The target is the phage tail assembly chaperone protein (E, or 41 or 14) from Pseudomonadota.

Target sequence: MNNNDMPTIELDYPIIRGTGDKAKEIKEFTLRRPMGGDLRGQSLIDISMAKVDALAVVLPRISNPVIHEHEVKNMDAADLMDVGLTIASFFTKAKHQLQAETAAIPTV

Starting nanobody, numbered sequentially along the chain: QVQLVESGGGLVQAGGSLTLSCVASGRTDDIQLMGWFRQAPGKEREFVAAIYLSYDSTNYADSVKGRFTISRDDAKNTVYLQMNSLKPEETAVYYCAAFNVYLDGDKRSKSSYWGQGTQVTVSS

This is the structural model for those sequences.
């Protein structure tokens, strides 16, 4: 419908939040399209490679429910690959290398 | 629609070296990222290394940094894992994996492909 598309990440390995009988599983979350402020200080290439430190900064800013930094650092690596590629796909058209051509990532 | 075939596993002495290969076939143009994972008996699968195919960007697990190197040969649709200074605790089945994500509006298409695995055994 509009530019507010928010894809859903379905985790292969749910995030467990809490302990014991109060533990809850987060099995999925949505991502909004990142703005320049959301990517500040991070390379889109590092994000696309699912480098944990880059995703630990960006994912809390754009996920719903919020996925916290410590949860990102404990996420399964295959799920991190999925997240990183999904973030990169916001900026990639099917036949274009958007990153290389537009300098769309703030590099400040 | 992508098949991955690993090779190069085997028995090696601790401190030794081994090179794994992963040949991709099928619709390989869509693959964005390839990597290596490993699983020892009774343990969870763990990440080893990955390479983003549009760039020469790599990512390594901390436990292998400086000893393992991932590389690729685009002409052969092949990714390599050079493993040096191998330790007995690195005995595992090593899996090649390939990943692709495509967005169509808010619809997300995810593809992950896994090889059959190759056994690496590091003896003392």
């Amino acid at each position: 419908m509009n530019n507010n598309d928010m894809p859903t990440i379905e985790l292969d390995y749910p995030i467990i939040r809490g302990t014991g009988d109060k533990a809850k599983e987060i099995k999925e979350f949505t991502l909004r399209r990142p703005m320049g402020g959301d990517l500040r200080g991070q390379s889109l290439i590092d994000i696309s490679m699912a480098k944990v430190d880059a995703l630990a900064v960006v994912l809390p800013r754009i996920s719903n429910p919020v996925i916290h930094e410590h949860e990102v650092k404990n996420m399964d690596a295959a799920d991190l690959m999925d997240v990183g590629l999904t973030i990169a796909s916001f900026f990639t058209k099917a036949k274009h290398q958007l990153q290389a051509e537009t300098a769309a990532i703030p590099t400040v | 629609q992508v098949q991955l075939v690993e090779s190069g596993g085997g028995l090696v002495q601790a401190g030794g070296s081994l090179t794994l290969s992963c040949v991709a076939s099928g619709r390989t143009d869509d693959i964005q990222l390839m990597g290596w994972f490993r699983q020892a008996p009774g343990k969870e699968r763990e990440f080893v290394a990955a390479i983003y195919l549009s760039y020469d960007s790599t990512n390594y697990a901390d436990s292998v940094k400086g000893r393992f190197t991932i590389s690729r040969d685009d002409a052969k649709n092949t990714v390599y894992l050079q493993m040096n200074s191998l330790k007995p605790e690195e005995t595992a089945v090593y899996y090649c994996a390939a990943f692709n994500v495509y967005l169509d509006g808010d619809k997300r298409s995810k593809s992950s492909y896994w090889g059959q695995g190759t056994q690496v055994t590091v003896s003392s």

All structures and binding effects here are computed, not measured.

The first candidate has leucine in place of Ser54, serine in place of Tyr102 and histidine in place of Arg108. The predicted verdict is an impaired binder. Positions 54 and 102 make no steady contact before or after. In CDR3, His108 trades arginine's salt bridge to target Asp82 for a hydrogen bond and loses target Pro7, which may be the cost. The starting design remains the incumbent.

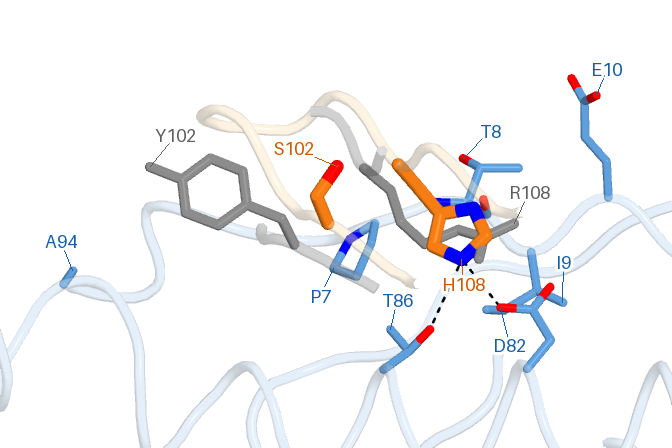
Arg108 to histidine and Tyr102 to serine near target Pro7, Asp82 and Thr86, with old side chains gray, new ones orange and the target blue. Only one of the repeated predictions is pictured each time, with dashes for its possible hydrogen bonds; the description keeps to bonds found in a majority of the models.

In this model, alanine in place of Gly105 and serine in place of Arg108 leave the binder far worse at binding. No reliable complex emerges. Gly105 only grazed target Asp5, but Arg108 reached target Pro7, Ile9, Asp82 and Thr86, a span serine probably cannot cover.

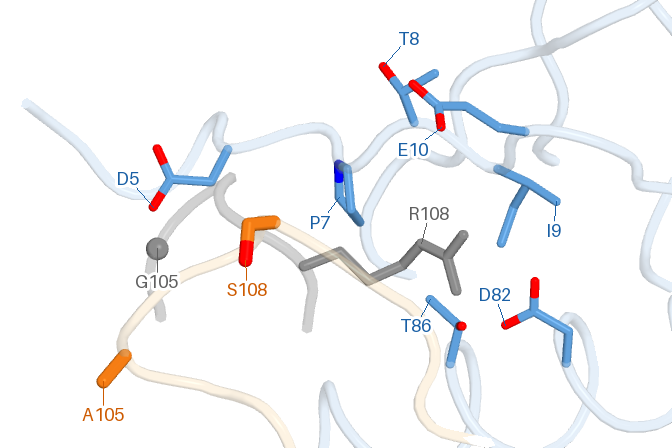
Arg108 to serine and Gly105 to alanine, laid onto the earlier pose near target Asp5, Pro7 and Asp82.

With valine in place of Ser57 and tryptophan in place of Asn59, both in CDR2, predicted affinity goes down. Val57 loses serine's contact with target Met49. Trp59 keeps the hydrogen bond to that residue's backbone but loses target Lys51. The binder shifts, perhaps to accommodate the bulk.

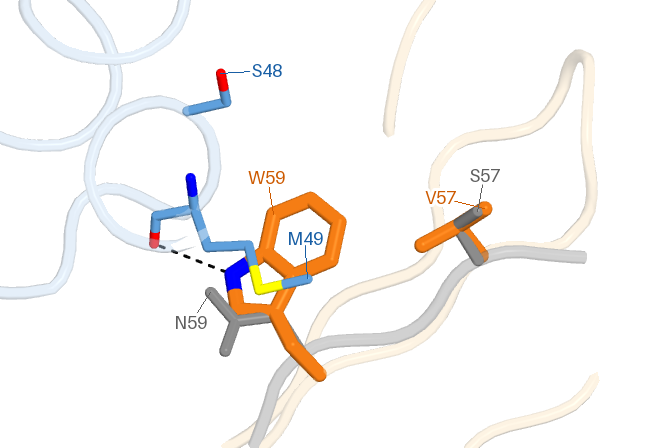
Asn59 to tryptophan and Ser57 to valine near target Ser48 and Met49, with the old binder laid onto the new pose.

Carrying asparagine in place of Gln32, alanine in place of Leu33, phenylalanine in place of Tyr52 and tyrosine in place of Arg108, the modelled complex appears more stable. The binder resettles. In CDR1, Asn32 and Ala33 still touch target Leu85, while Phe52 covers target Met49, Met81 and Leu85, as Leu33 used to. Shrinking position 33 plausibly lets the ring reach this greasy patch. Tyr108 gives up the salt bridge but lies against target Pro7 and hydrogen-bonds to Thr86. All four changes carry forward, their individual shares unknown.

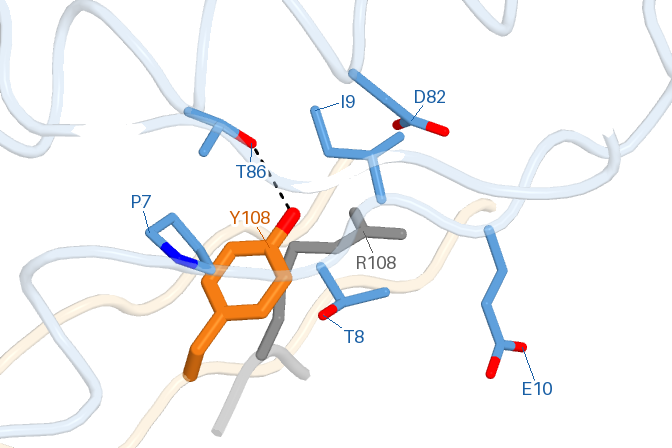
Arg108 to tyrosine near target Pro7, Asp82 and Thr86.

With isoleucine in place of Phe52, alanine in place of Tyr55, aspartate in place of Asn59 and methionine in place of Tyr102, the binder is expected to bind far less avidly. The model cannot place it convincingly. Losing the ring over the target's greasy patch is one suspect, though Tyr55 also touched target Ser48, and Asn59 held target Met49 and Lys51.

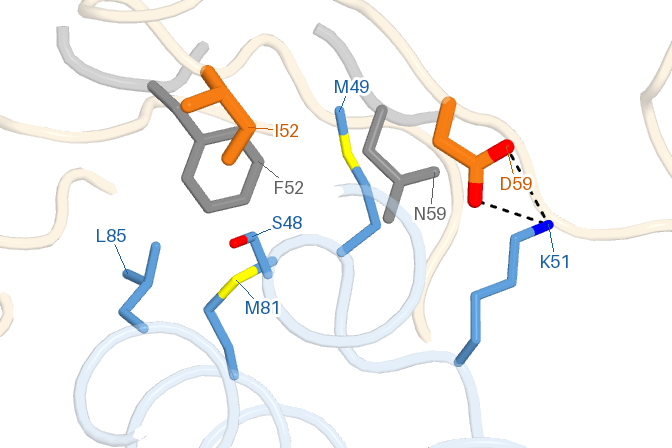
Phe52 to isoleucine and Asn59 to aspartate near target Met49, Lys51, Met81 and Leu85.

For the binder carrying tryptophan in place of Leu53, isoleucine in place of Tyr55 and glycine in place of Asp106, predicted association is favored over the incumbent. Position 55 moves from target Ser48 to Met49, a sensible partner for a nonpolar side chain. Position 53 still has no steady contact and 106 only brushes the target's N-terminus, so contacts say little about their roles. This becomes the incumbent.

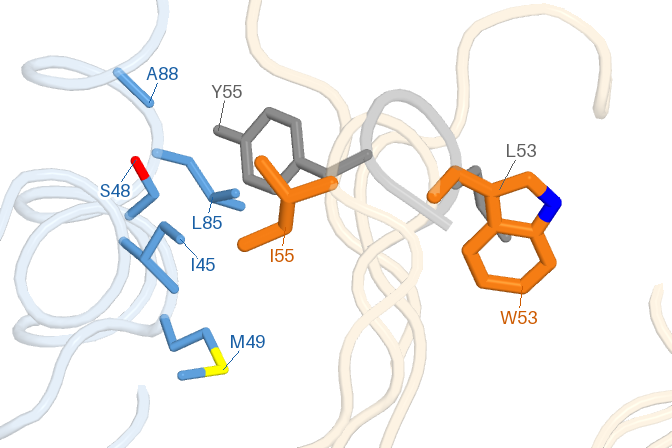
Tyr55 to isoleucine and Leu53 to tryptophan near target Ser48 and Met49.

Next come isoleucine in place of Phe52 and tyrosine in place of Ile55. The computed verdict is a severely impaired binder, with no dependable docking. Tyrosine at 55 served in earlier incumbents, so suspicion falls on Ile52, which may not cover target Met49, Met81 and Leu85 as a flat ring does.

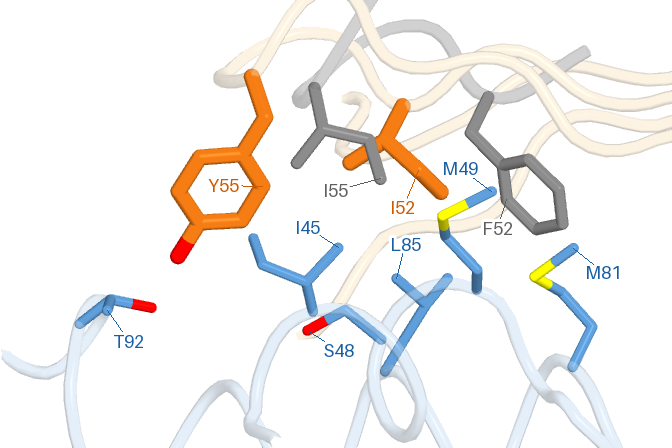
Phe52 to isoleucine and Ile55 to tyrosine near target Met49, Met81 and Leu85.

Methionine in place of Ala33 and aspartate in place of Val101 appear, in this model, to leave the binder much worse at binding. Its position becomes uncertain. Both original residues touched target Leu85. Aspartate would bring a charge against that nonpolar surface, and methionine might crowd the binder's Phe52.

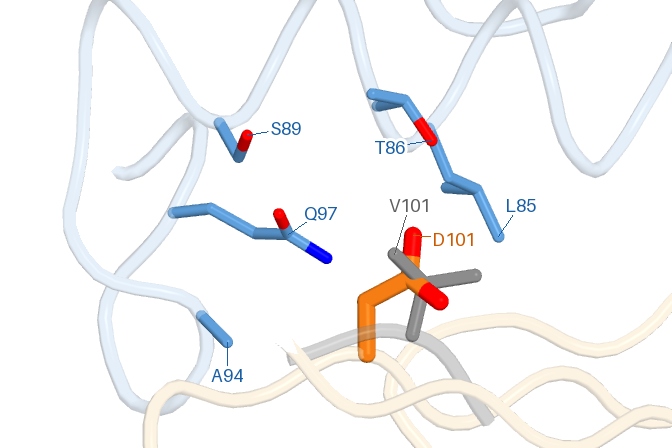
Val101 to aspartate near target Leu85, Thr86 and Ser89.

For methionine in place of Asn59 and tryptophan in place of Phe99, predicted affinity drops steeply. No credible arrangement is found. Phe99, in CDR3, sat against target Ala78, Met81 and Leu85, where tryptophan may be too large. Methionine also removes a polar side chain beside target Lys51.

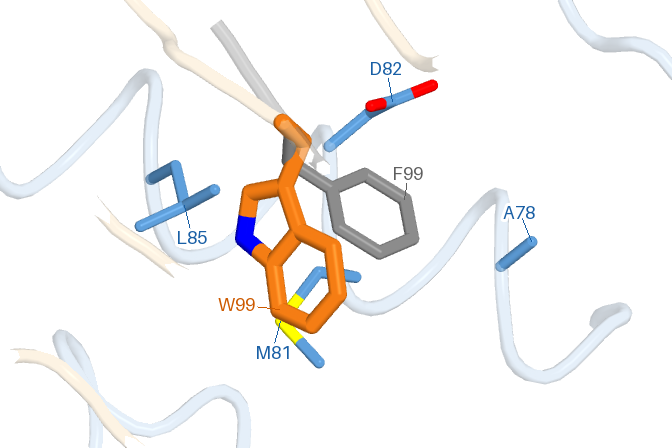
Phe99 to tryptophan, laid onto the earlier pose near target Ala78, Met81 and Leu85.

Carrying methionine in place of Phe52 and leucine in place of Phe99, the computed complex appears far less stable. Its geometry is unresolved. Both replacements are hydrophobic, which suggests that target Met81 and Leu85 need ring shape from at least one position as well as grease.

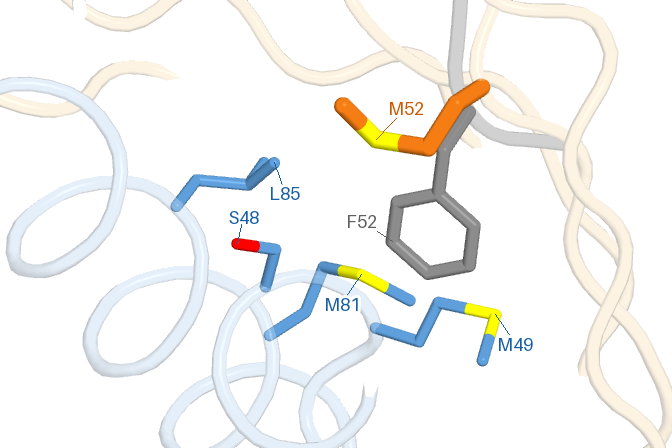
Phe52 to methionine, laid onto the earlier pose near target Met49, Met81 and Leu85.

With histidine in place of Phe52, leucine in place of Phe99, serine in place of Tyr108 and arginine in place of Lys110, the binder is predicted to bind much less avidly. There is no trustworthy structure to inspect. These changes disturb both phenylalanines, the ring against target Pro7, and the lysine that paired with target Asp82 and the Glu10 backbone, so blame cannot be assigned.

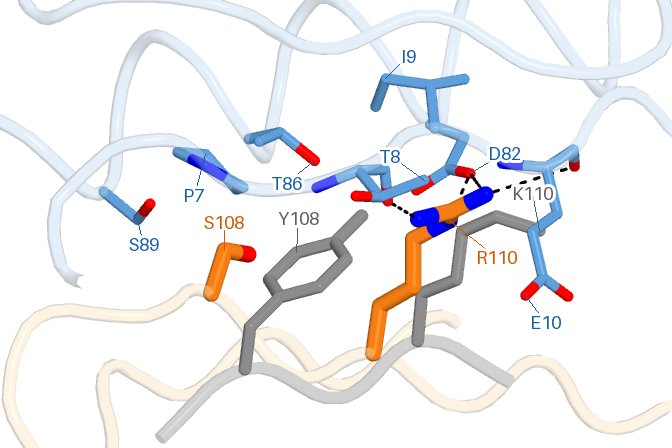
Lys110 to arginine and Tyr108 to serine near target Pro7, Glu10, Asp82 and Thr86.

For the binder carrying glycine in place of Ser57 and histidine in place of Leu103, modelled association is favored over the incumbent. Position 57 merely skims target Met49 either way. His103 keeps leucine's contacts with target Pro7, Ser89 and Phe90 and adds hydrogen bonds to Asp5 and Ser89. A polar ring seems to suit this mixed surface, making it the likelier contributor. Both changes are kept.

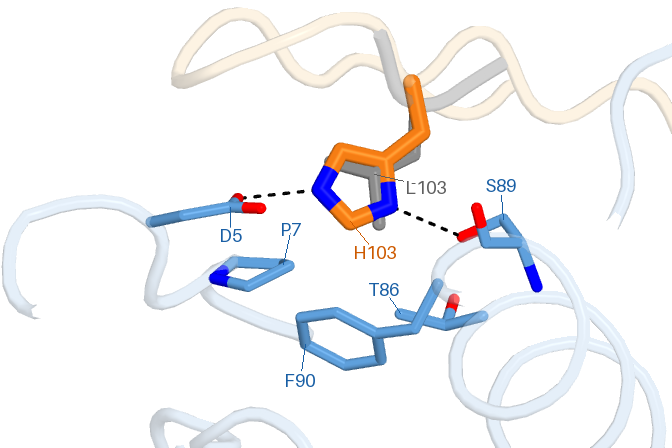
Leu103 to histidine near target Asp5, Pro7, Ser89 and Phe90.

Now take serine in place of Asp30, isoleucine in place of Asp104 and asparagine in place of Tyr108. The predicted verdict is a greatly impaired binder. Ser30 gains a backbone hydrogen bond to target His96, and Ile104 grazes target Gln97. Asn108 reaches the target's Thr8 backbone but loses Thr86, while the binder's His103 loses its hydrogen bonds. The tyrosine may have been bracing this part of CDR3.

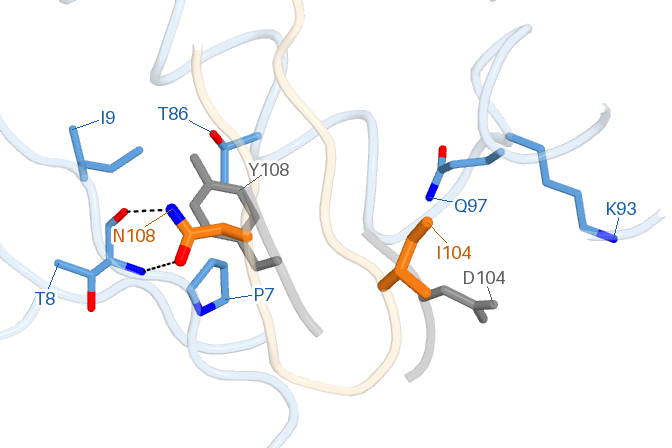
Tyr108 to asparagine and Asp104 to isoleucine near target Pro7, Thr8, Thr86 and Gln97.

In this model, serine in place of Asp30 and tyrosine in place of Phe99 leave the binder far worse at binding. Ser30 makes only glancing contact. Tyr99 keeps target Met81 and Leu85 but loses Ala78, and the binder's Asn32 and Ala50 come away from the target. The added hydroxyl probably fits this nonpolar spot poorly.

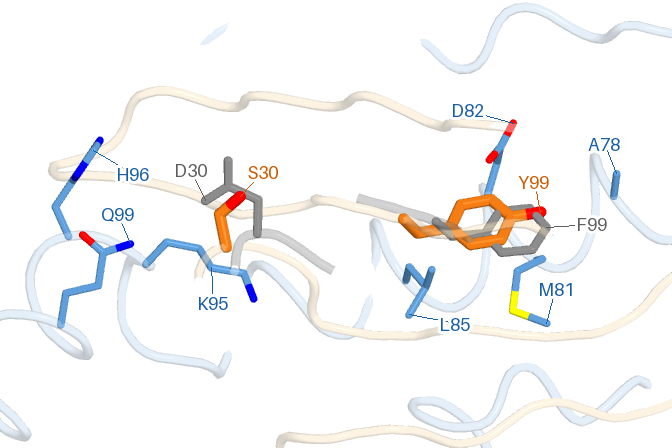
Phe99 to tyrosine and Asp30 to serine near target Ala78, Met81, Leu85 and Lys95.

With tyrosine in place of Phe99 and aspartate in place of Tyr102, predicted affinity falls sharply. Position 102 has no steady contact in either form. The binder shifts, Tyr99 again loses target Ala78, and the binder's Asn32 and Ala50 again detach. The same losses with a different companion change strengthen the case against the hydroxyl.

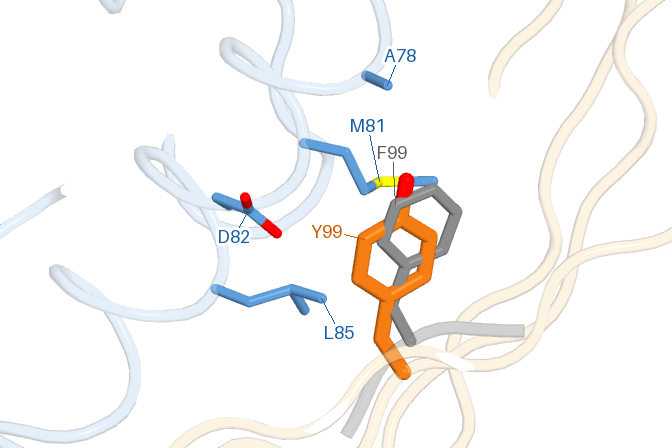
Phe99 to tyrosine near target Ala78, Met81, Asp82 and Leu85.

Carrying tyrosine in place of Phe52, leucine in place of Phe99 and histidine in place of Tyr102, the modelled complex appears much less stable. No binding mode is convincing. Tyr52 was tolerated in the starting design, though beside Leu33, and position 102 had no steady contact. Removing the Phe99 ring from target Met81 and Leu85 is therefore a reasonable suspect.

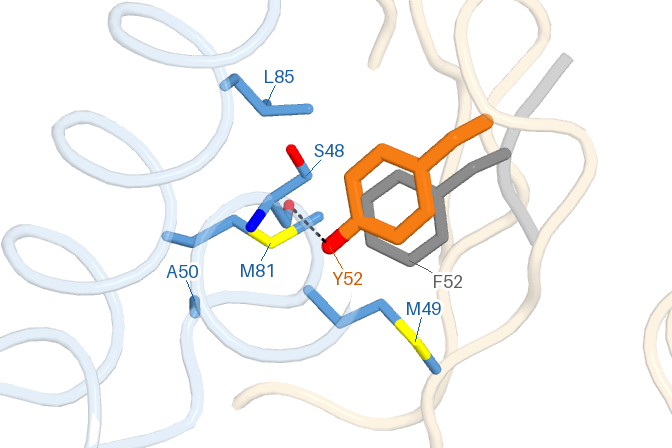
Phe52 to tyrosine near target Met49, Met81 and Leu85.

With glutamate in place of Asn59 and tryptophan in place of Tyr108, the binder is expected to bind far less avidly. Glu59 forms a salt bridge with target Lys51 but drops the hydrogen bond to the Met49 backbone. Trp108 leaves target Thr86 for Asn4, Ser89 and Phe90, and the binder's His103 loses target Asp5. The larger ring may be intruding on the histidine's site.

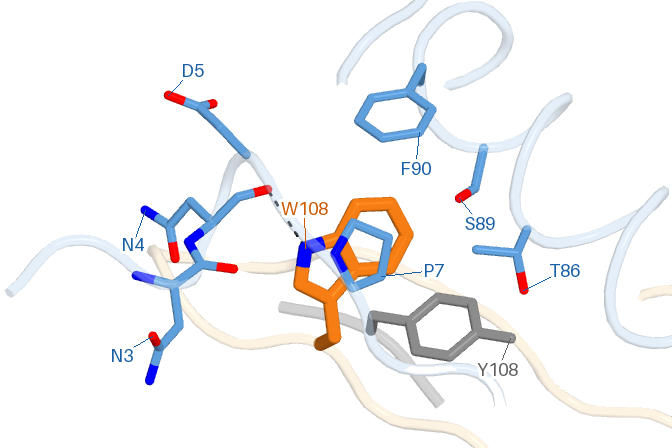
Tyr108 to tryptophan near target Asn4, Pro7, Thr86 and Phe90.

For the binder carrying leucine in place of Arg27, alanine in place of Asp29 and glutamate in place of Tyr102, predicted association is disfavored relative to the incumbent. Leu27 has no steady contact, like the arginine before it. The binder shifts, Ala29 pairs backbones with target Leu98, and Glu102 forms a salt bridge with target Lys95. These added contacts do not explain the decline.

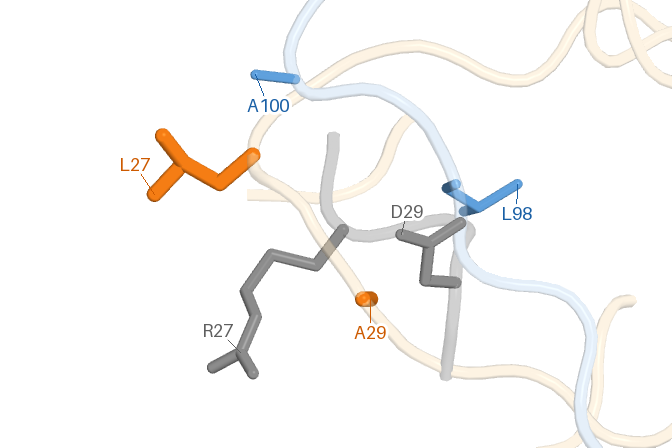
Asp29 to alanine and Arg27 to leucine near target Leu98 and Ala100, with the old binder laid onto the new pose.

The best design overall is the incumbent that gained Gly57 and His103, along with the earlier Asn32, Ala33, Phe52, Trp53, Ile55, Gly106 and Tyr108. It is predicted to bind far better than the start, with a confidently modelled interface.

Final sequence: QVQLVESGGGLVQAGGSLTLSCVASGRTDDINAMGWFRQAPGKEREFVAAIFWSIDGTNYADSVKGRFTISRDDAKNTVYLQMNSLKPEETAVYYCAAFNVYHDGGKYSKSSYWGQGTQVTVSS

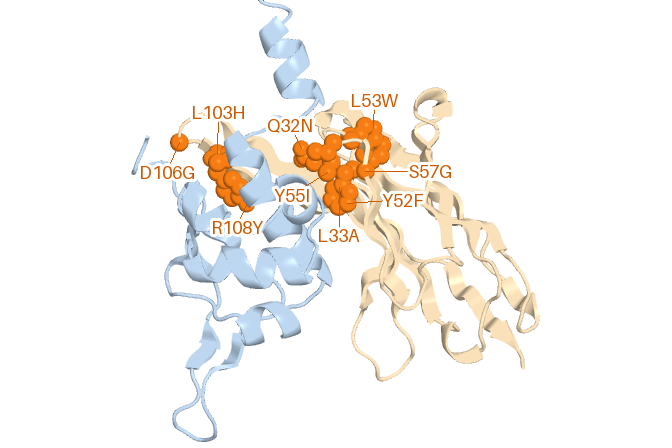
The final complex, with the target pale blue, the binder pale orange and side chains that differ from the start as orange spheres.

The predictions favor covering the target's Met49, Met81 and Leu85 with nonpolar side chains: phenylalanines at binder positions 52 and 99, a small alanine at 33, isoleucine at 55 and valine at 101. Around that patch, they favor rings that can hydrogen-bond, with binder His103 against target Asp5 and Ser89, and binder Tyr108 against target Pro7 and Thr86. The best design also retains Asn59 at the target's Met49 backbone, and the salt bridges from binder Lys110 and Arg45 to target Asp82 and Asp76, respectively.

Because changes came in groups, the warnings are inferences. The predictions disfavor replacing either phenylalanine, even with tyrosine at 99, putting a charge at 101, or using serine, asparagine or tryptophan at 108. Candidates that add contacts toward the target's C-terminal end also fare worse, so preserving the central fit looks like the better bet.